Target, rice Glutaredoxin-C13: MAEMVARLASERAVVVFTKSGCCMCTAVTTLLGELAVSAAVHELDREPLGKEMERELARRLYGSGGRGGPAVPAVFIGGSLVGSTSKVMAMHLKGELVPMLKNAGALWL

Starting binder: DSEEDEIIIIVILALKHYDKHILRHRDDGDISEEEMERFLREFFRQAREHFGLDDEDARTLFRIAMKIIRAMMQ

A model of the two together, with the target as the first chain:
Amino acid sequence: MAEMVARLASERAVVVFTKSGCCMCTAVTTLLGELAVSAAVHELDREPLGKEMERELARRLYGSGGRGGPAVPAVFIGGSLVGSTSKVMAMHLKGELVPMLKNAGALWL
Amino acid sequence: DSEEDEIIIIVILALKHYDKHILRHRDDGDISEEEMERFLREFFRQAREHFGLDDEDARTLFRIAMKIIRAMMQ
């Protein structure tokens, strides 16, 4: 499963895993759209192995022995997991998100 | 840098999408007070697990969000 998540996460400069009806996912994809980023969006509830991917994403976000938490949104930039909603928003407000997107080739001149 | 400020900004981003893509397929064009309240209830139901909010914190942020969004709609 980790190989499948890693492959999907590396297919574009920005990849977001989401679920239908997820308000936090909507906020993150809206932010990326306002920044003119063309992200690949994978809705786990429409993926054949969505439950397995969800478990792997939660493991990547929160660790194996932790309490866990919501697996989505999971945001990858340049193939690397950035985090979920709070991390992405904090980076944006600190002025760190746009440079990261440019370095990954997600933004045009 | 407050977590509360982050949550309010996230609400506004999610509301923009909801207003633009779900509600704007209607002929009336404006979100009603009832629709906004329904959206915010669902948002904060989900936010509880995303941010670890107890009932009191969620209700407080809900009231703050309602006040801010009403002011933005005027």
């Amino acid at each position: 499963m980790a190989e499948m998540v890693a492959r999907l996460a590396s297919e574009r400069a920005v990849v977001v895993f989401t679920k239908s009806g997820c308000c936090m996912c909507t906020a993150v994809t809206t932010l990326l759209g306002e920044l003119a980023v063309s992200a690949a969006v994978h809705e786990l509830d429409r993926e054949p192995l969505g439950k397995e991917m969800e478990r792997e994403l939660a493991r990547r976000l929160y660790g194996s022995g932790g309490r866990g938490g919501p697996a989505v949104p999971a945001v990858f930039i340049g193939g690397s997991l950035v985090g979920s909603t709070s991390k992405v928003m904090a980076m944006h407000l600190k002025g760190e998100l746009v440079p990261m997107l440019k370095n990954a080739g997600a933004l045009w001149l | 840098d407050s977590e509360e400020d982050e949550i309010i900004i996230i609400v506004i981003l999610a509301l923009k999408h909801y207003d633009k893509h779900i509600l704007r397929h209607r002929d009336d064009g404006d979100i009603s007070e009832e629709e906004m309240e329904r959206f915010l209830r669902e948002f904060f139901r989900q936010a509880r697990e995303h941010f670890g909010l107890d009932d009191e914190d969620a209700r407080t942020l809900f009231r703050i969000a309602m006040k801010i969004i009403r002011a933005m709609m005027q």

The target site includes a helical stretch from Cys23 to Glu34, another from Thr85 to Leu93, and loops bearing Gly21, Cys22 and Pro70. The binder meets it with two helices. All structures and binding changes here are computed predictions, unchecked by measurement. Each round mutates the binder's best design so far and is judged against it.

## Round 1: position 17

What does phenylalanine do in place of His17, a first-helix residue resting on the target's Thr26?

The modelled interaction gets stronger, and Phe17 is kept. It touches target Cys23 as well as Thr26, probably because a nonpolar ring suits that surface. The binder also shifts, bringing its Ile8 and Ile12 onto the target and taking Glu6 and Ile10 off.

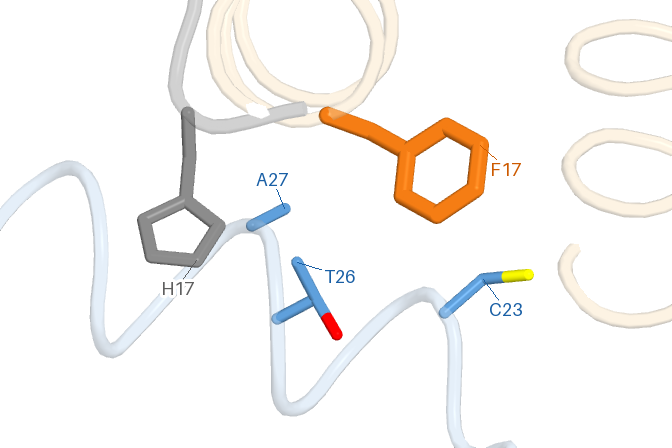
Phenylalanine (orange) in place of His17 (gray) near target Cys23, Thr26 and Ala27 (blue), with the old binder overlaid on the new pose. Each close-up shows one of several predicted models, with close polar atoms joined by dashes; only those that persist from model to model count as bonds in the text.

## Round 2: positions 5, 42 and 51

Asp5 grazes target Leu93, Glu42 grazes Cys23, and Phe51 lies against Thr85 and Ser86. What if they become isoleucine, lysine and leucine, respectively?

The variant is predicted to bind far worse, with no reliable placement on the target. Losing the second helix's Phe51 ring is a plausible cause, but the mutations cannot be separated.

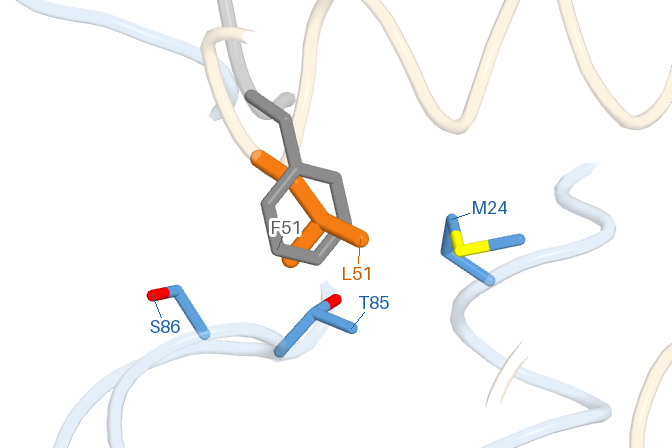
Leucine in place of Phe51, with target Met24, Thr85 and Ser86.

## Round 3: position 13

Leu13, on the first helix, contacts target Ala27, Thr85 and Met89. How does histidine fare there?

It is predicted to diminish binding sharply, leaving the binder's position uncertain. A bulky, polar ring may fit poorly between the target's helices.

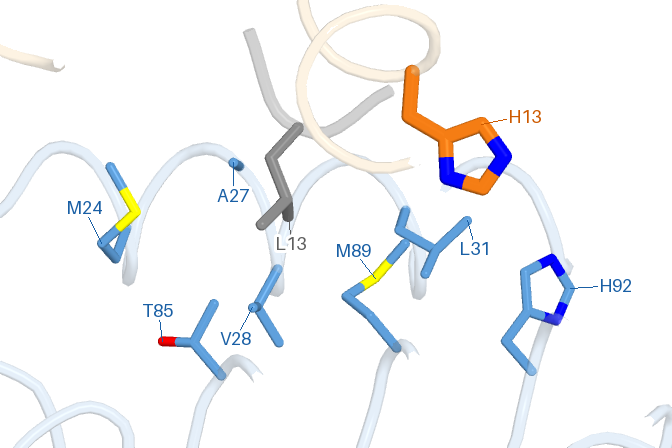
Histidine in place of Leu13, overlaid on the earlier pose near target Ala27, Thr85 and Met89.

## Round 4: position 20

What follows from glycine in place of Lys20, which leans on target Thr26?

This is predicted to boost binding, and Gly20 stays. It only brushes Thr26 and Thr30, while the binder's Lys16 loses touch with Thr30. Removing a long side chain may ease crowding, though the contacts do not explain the gain.

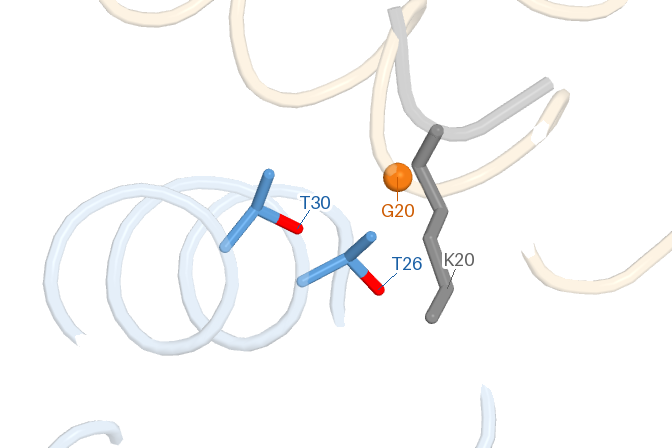
Glycine in place of Lys20, with target Thr26 and Thr30.

## Round 5: positions 31, 42 and 49

The binder's Ile31, in a loop, and Glu49 have no steady target contact, while Glu42 skims Cys23. What about valine at 31, arginine at 42 and aspartate at 49?

The modelled interaction gets weaker. Arg42 settles against target Cys23, but Ile8 leaves Leu93 and Phe51 leaves Thr85. Those losses may outweigh the new contact, although which mutation causes them is unclear.

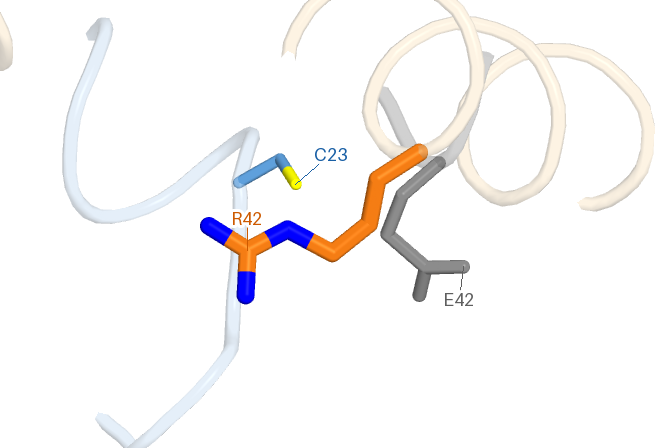
Arginine in place of Glu42, with target Cys23.

## Round 6: positions 9, 19 and 24

Ile9 sits on target Met89, Ala90 and Leu93, Asp19 lies near the like-charged Glu34, and the binder's Arg24 grazes Thr26 and Thr29. What happens with histidine, asparagine and leucine, respectively?

Predicted binding falls steeply. His9 keeps the same neighbors, Asn19 lightly touches Thr30 and Glu34, and Leu24 makes no lasting contact. A polar ring on a hydrophobic patch is one possible culprit.

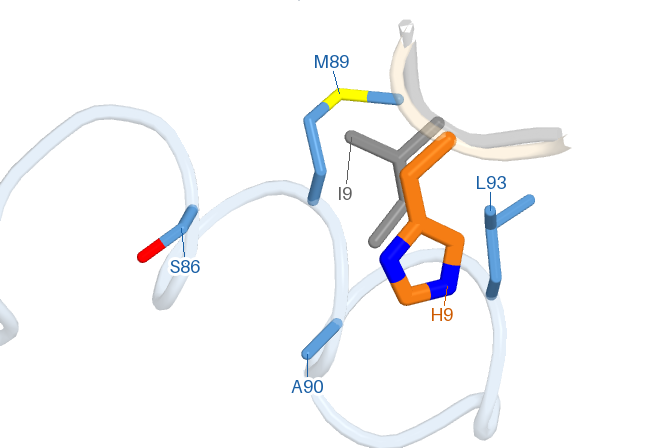
Histidine in place of Ile9, with target Met89, Ala90 and Leu93.

## Round 7: positions 13, 16 and 19

Leu13 contacts target Ala27, Thr85 and Met89. Lys16 touches Ala27 and Leu31 and forms a salt bridge with Glu34, close to the binder's Asp19. What of serine at 13, leucine at 16 and lysine at 19?

The trio is predicted to bind better and is carried forward. Leu16 covers target Ala27, Thr30, Leu31 and Met89, while Lys19 rests on Thr30 and takes over the salt bridge. Ser13 hardly touches its neighbors, so it may fit where histidine was too bulky. Better hydrophobic packing and relief of charge repulsion are likely explanations, with no single mutation proven responsible.

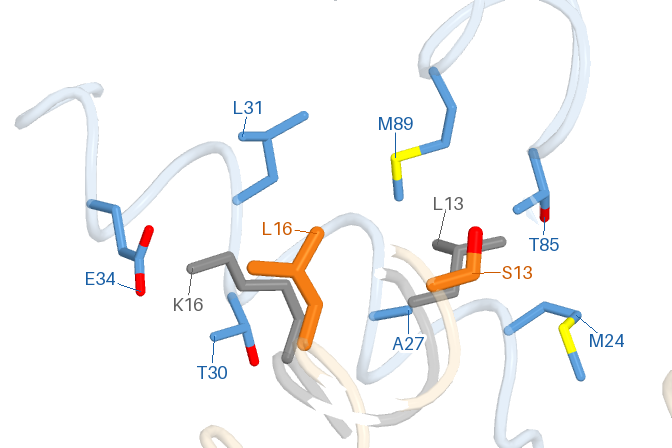
Leucine in place of Lys16 and serine in place of Leu13, near target Ala27, Leu31, Glu34 and Met89.

## Round 8: position 43

Phe43, on the second helix, covers target Cys23 and Met24. How does glutamate compare?

The modelled interaction gets much weaker, and no dependable pose emerges. A charged carboxylate is probably a poor substitute for a broad ring against these sulfur-containing side chains.

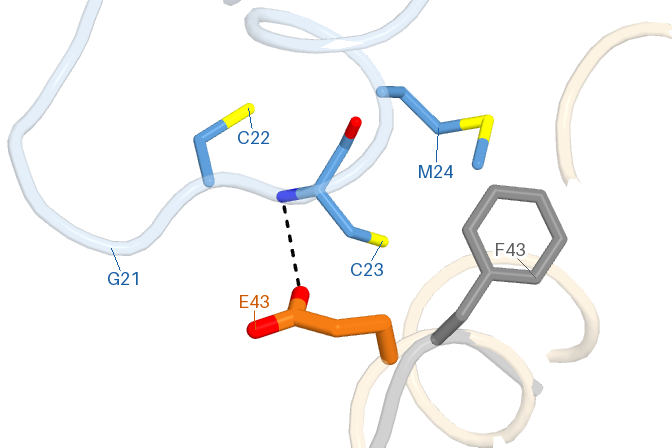
Glutamate in place of Phe43, with target Cys23 and Met24.

## Round 9: positions 16, 42 and 51

Leu16 lies over target Ala27, Thr30, Leu31 and Met89, Glu42 grazes Cys23, and Phe51 meets Met24, Thr85 and Ser86. What if they become tyrosine, phenylalanine and tyrosine, respectively?

The design is predicted to bind much worse. Yet Tyr16 adds target Glu34, Phe42 presses on Cys23, and Tyr51 hydrogen-bonds to Ser86 while losing Thr85. Crowding or partly buried hydroxyls could be costly, but the contacts leave the cause open.

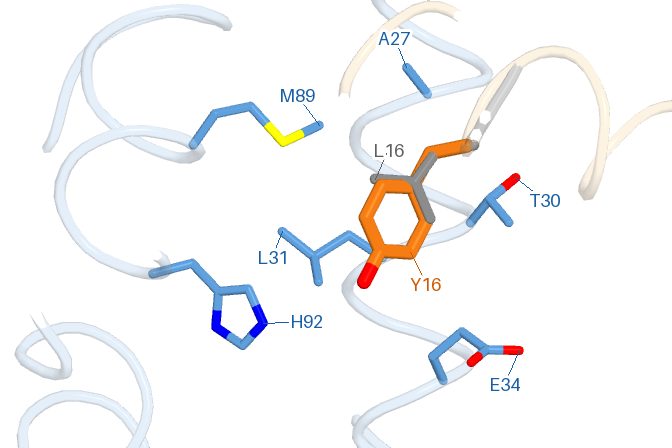
Tyrosine in place of Leu16, near target Ala27, Leu31, Glu34 and Met89.

## Round 10: positions 19, 43 and 46

Lys19 pairs with target Glu34, Phe43 covers Cys23 and Met24, and Gln46 hydrogen-bonds to the backbone of Gly21 and Cys23. What comes of leucines at 19 and 43 with proline at 46?

Together they are predicted to diminish binding greatly, with no trustworthy pose. Proline cannot donate those hydrogen bonds and tends to disrupt helices, though either leucine could also contribute.

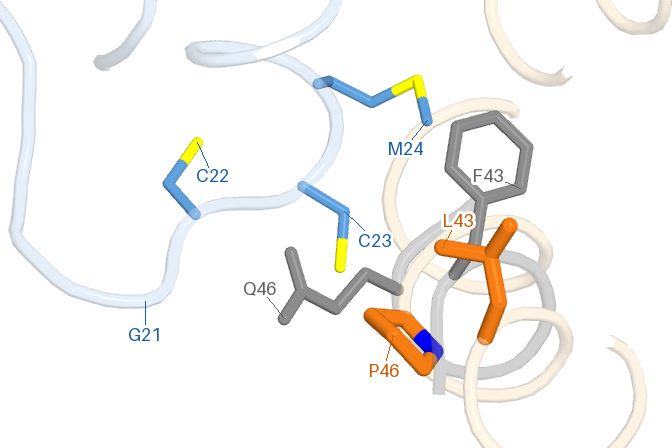
Proline in place of Gln46 and leucine in place of Phe43, with target Gly21 through Met24.

## Round 11: position 49

Glu49, on the second helix, now touches target Pro70. What does aspartate alone do in its place?

Predicted binding is about the same, so Glu49 remains. The shorter acid still reaches Pro70, suggesting that length matters little here.

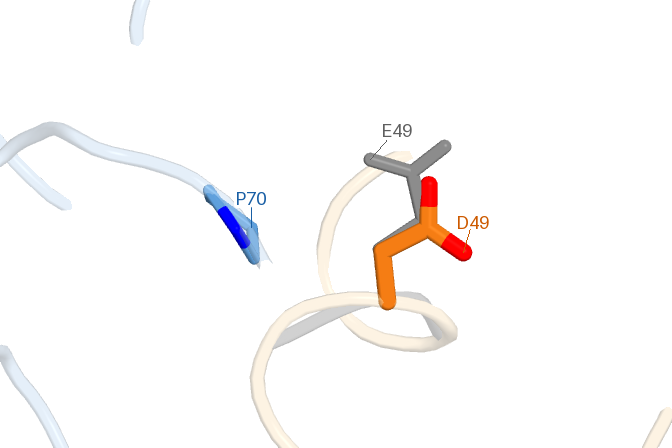
Aspartate in place of Glu49, with target Pro70.

## Round 12: position 43

What about leucine alone in place of Phe43, the ring against target Cys23 and Met24?

The modelled interaction gets far weaker, and the binder has no convincing placement. This mutation could by itself account for round 10. Hydrophobicity is apparently insufficient without the ring's size and flat face.

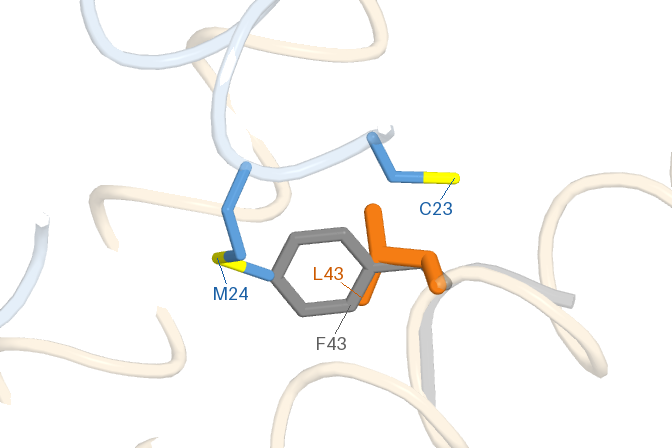
Leucine in place of Phe43, with target Cys23 and Met24.

## Round 13: positions 9, 43 and 47

Ile9 contacts target Met89, Ala90 and Leu93, Phe43 covers Cys23 and Met24, and Ala47 brushes Met24. How do tryptophan, tyrosine and glycine, respectively, fare?

This combination is predicted to bind far worse. Trp9 trades target Ala90 for Ser86, which the binder's Phe51 loses, while Tyr43 and Gly47 keep their neighbors. The large tryptophan may crowd the site, but the added hydroxyl or a helix loosened by glycine could also matter.

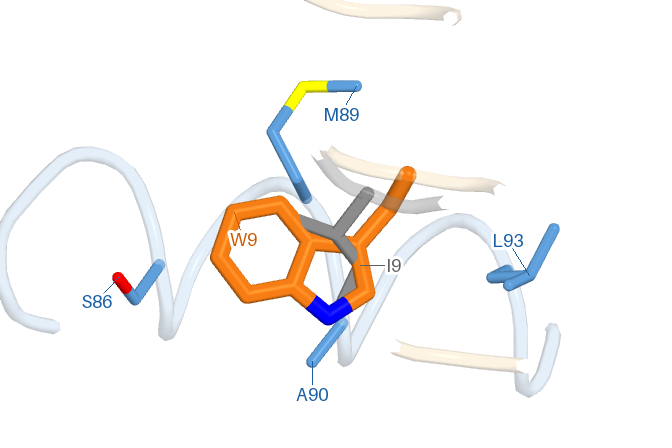
Tryptophan in place of Ile9, with target Ser86, Met89, Ala90 and Leu93.

## Round 14: position 46

Gln46 rests on target Cys23 and hydrogen-bonds to its backbone and that of Gly21. What does lysine do there?

It is predicted to diminish binding substantially. Lys46 keeps only the Gly21 bond, and the binder's Phe51 comes off Thr85 and Ser86. Glutamine's amide can both donate and accept hydrogen bonds, which may suit this backbone better than lysine's donor-only tip.

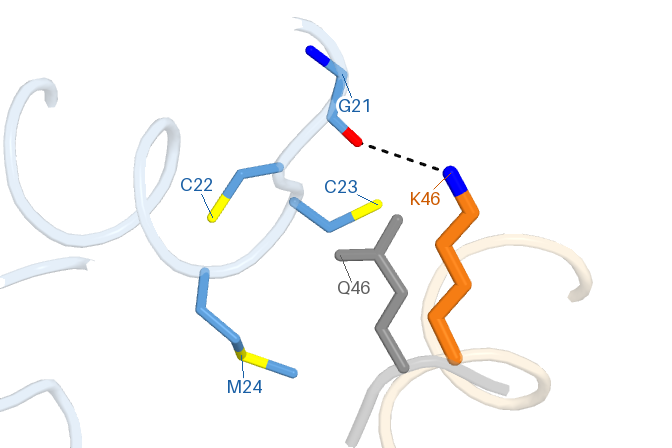
Lysine in place of Gln46, with target Gly21 through Met24.

## Round 15: positions 16, 20 and 47

Leu16 spans target Ala27, Thr30, Leu31 and Met89, Gly20 skims Thr26 and Thr30, and Ala47 skims Met24. What follows from alanines at 16 and 20 with serine at 47?

The modelled interaction gets much weaker. Ala16 reaches only target Ala27, Ala20 meets Thr30 as Lys19 leaves it, and Ser47 still grazes Met24. Lost packing at 16 is a likely contributor, though it is not tested alone.

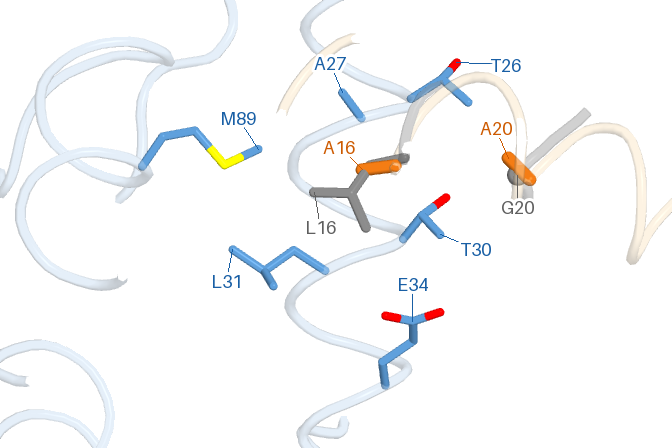
Alanines in place of Leu16 and Gly20, near target Ala27, Thr30, Leu31 and Met89.

## Round 16: position 16

How does phenylalanine fare in place of Leu16, against target Ala27, Thr30, Leu31 and Met89?

Predicted binding barely changes, and Leu16 is retained. The ring keeps those contacts and adds Glu34. There seems to be room here, so ring size at 16 probably does not explain round 9.

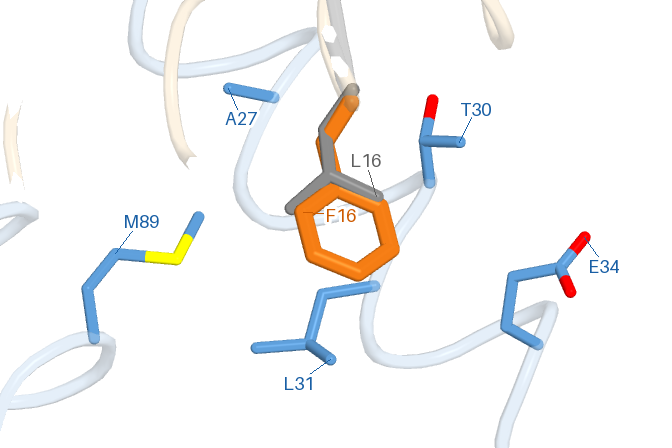
Phenylalanine in place of Leu16, near target Ala27, Leu31, Glu34 and Met89.

## Round 17: position 11

Val11, on the first helix, has no steady contact with the target. What does threonine do in its place?

The modelled interaction holds level, so Val11 stays. Threonine is similar in shape and also sits off the interface, which probably explains the tolerance.

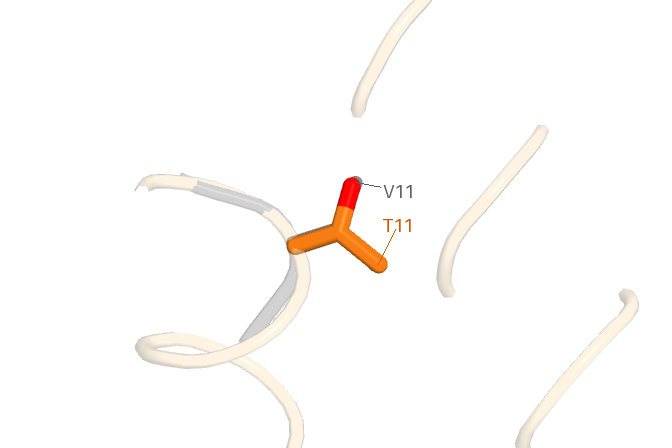
Threonine in place of Val11, with no target residue close enough to show.

## Round 18: position 19

Lys19 rests on target Thr30 and forms a salt bridge with Glu34. What happens with leucine alone in its place?

The variant is predicted to bind about as well, and is not adopted. Leu19 makes no steady contact, and the binder shifts: its Glu6 pairs with target Lys94, and Ile10 replaces Ile9 on Met89 and Ala90. The Glu34 salt bridge seems dispensable, perhaps because these contacts compensate.

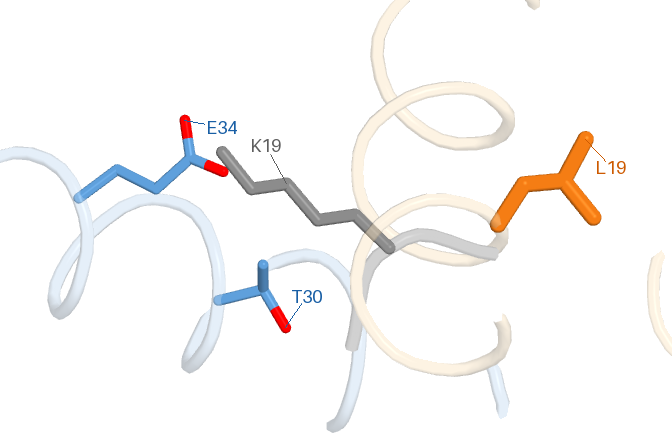
Leucine in place of Lys19, with target Thr30 and Glu34.

## What the predictions favor

The best design comes from round 7, carrying Ser13, Leu16, Phe17, Lys19 and Gly20. It has a confidently modelled interface and is predicted to bind far better than the start.

Final binder: DSEEDEIIIIVISALLFYKGHILRHRDDGDISEEEMERFLREFFRQAREHFGLDDEDARTLFRIAMKIIRAMMQ

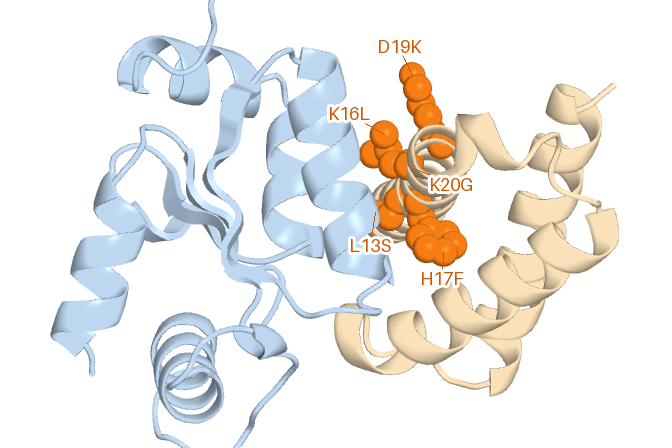
The final complex, with the target pale blue, the binder pale orange and side chains that differ from the start as orange spheres.

On the binder's second helix, the predictions favor phenylalanine at 43 over target Cys23 and Met24, and glutamine at 46 against the backbone of Gly21 and Cys23. Phe51 and His50 also contact Met24, and either acid serves at 49 beside Pro70.

On the first helix, they favor phenylalanine at 17 against target Cys23 and Thr26, leucine or phenylalanine at 16 over Ala27, Leu31 and Met89, and small residues at 13 and 20. Isoleucines at 8 and 9 cover the patch around Leu93. Lysine at 19 complements Glu34 but appears optional.

The clearest things to avoid are histidine at 13, glutamate or leucine at 43, and lysine at 46. Replacing Ile9 or Phe51, or shrinking Leu16, also looks unfavorable, though that evidence comes only from combined mutations.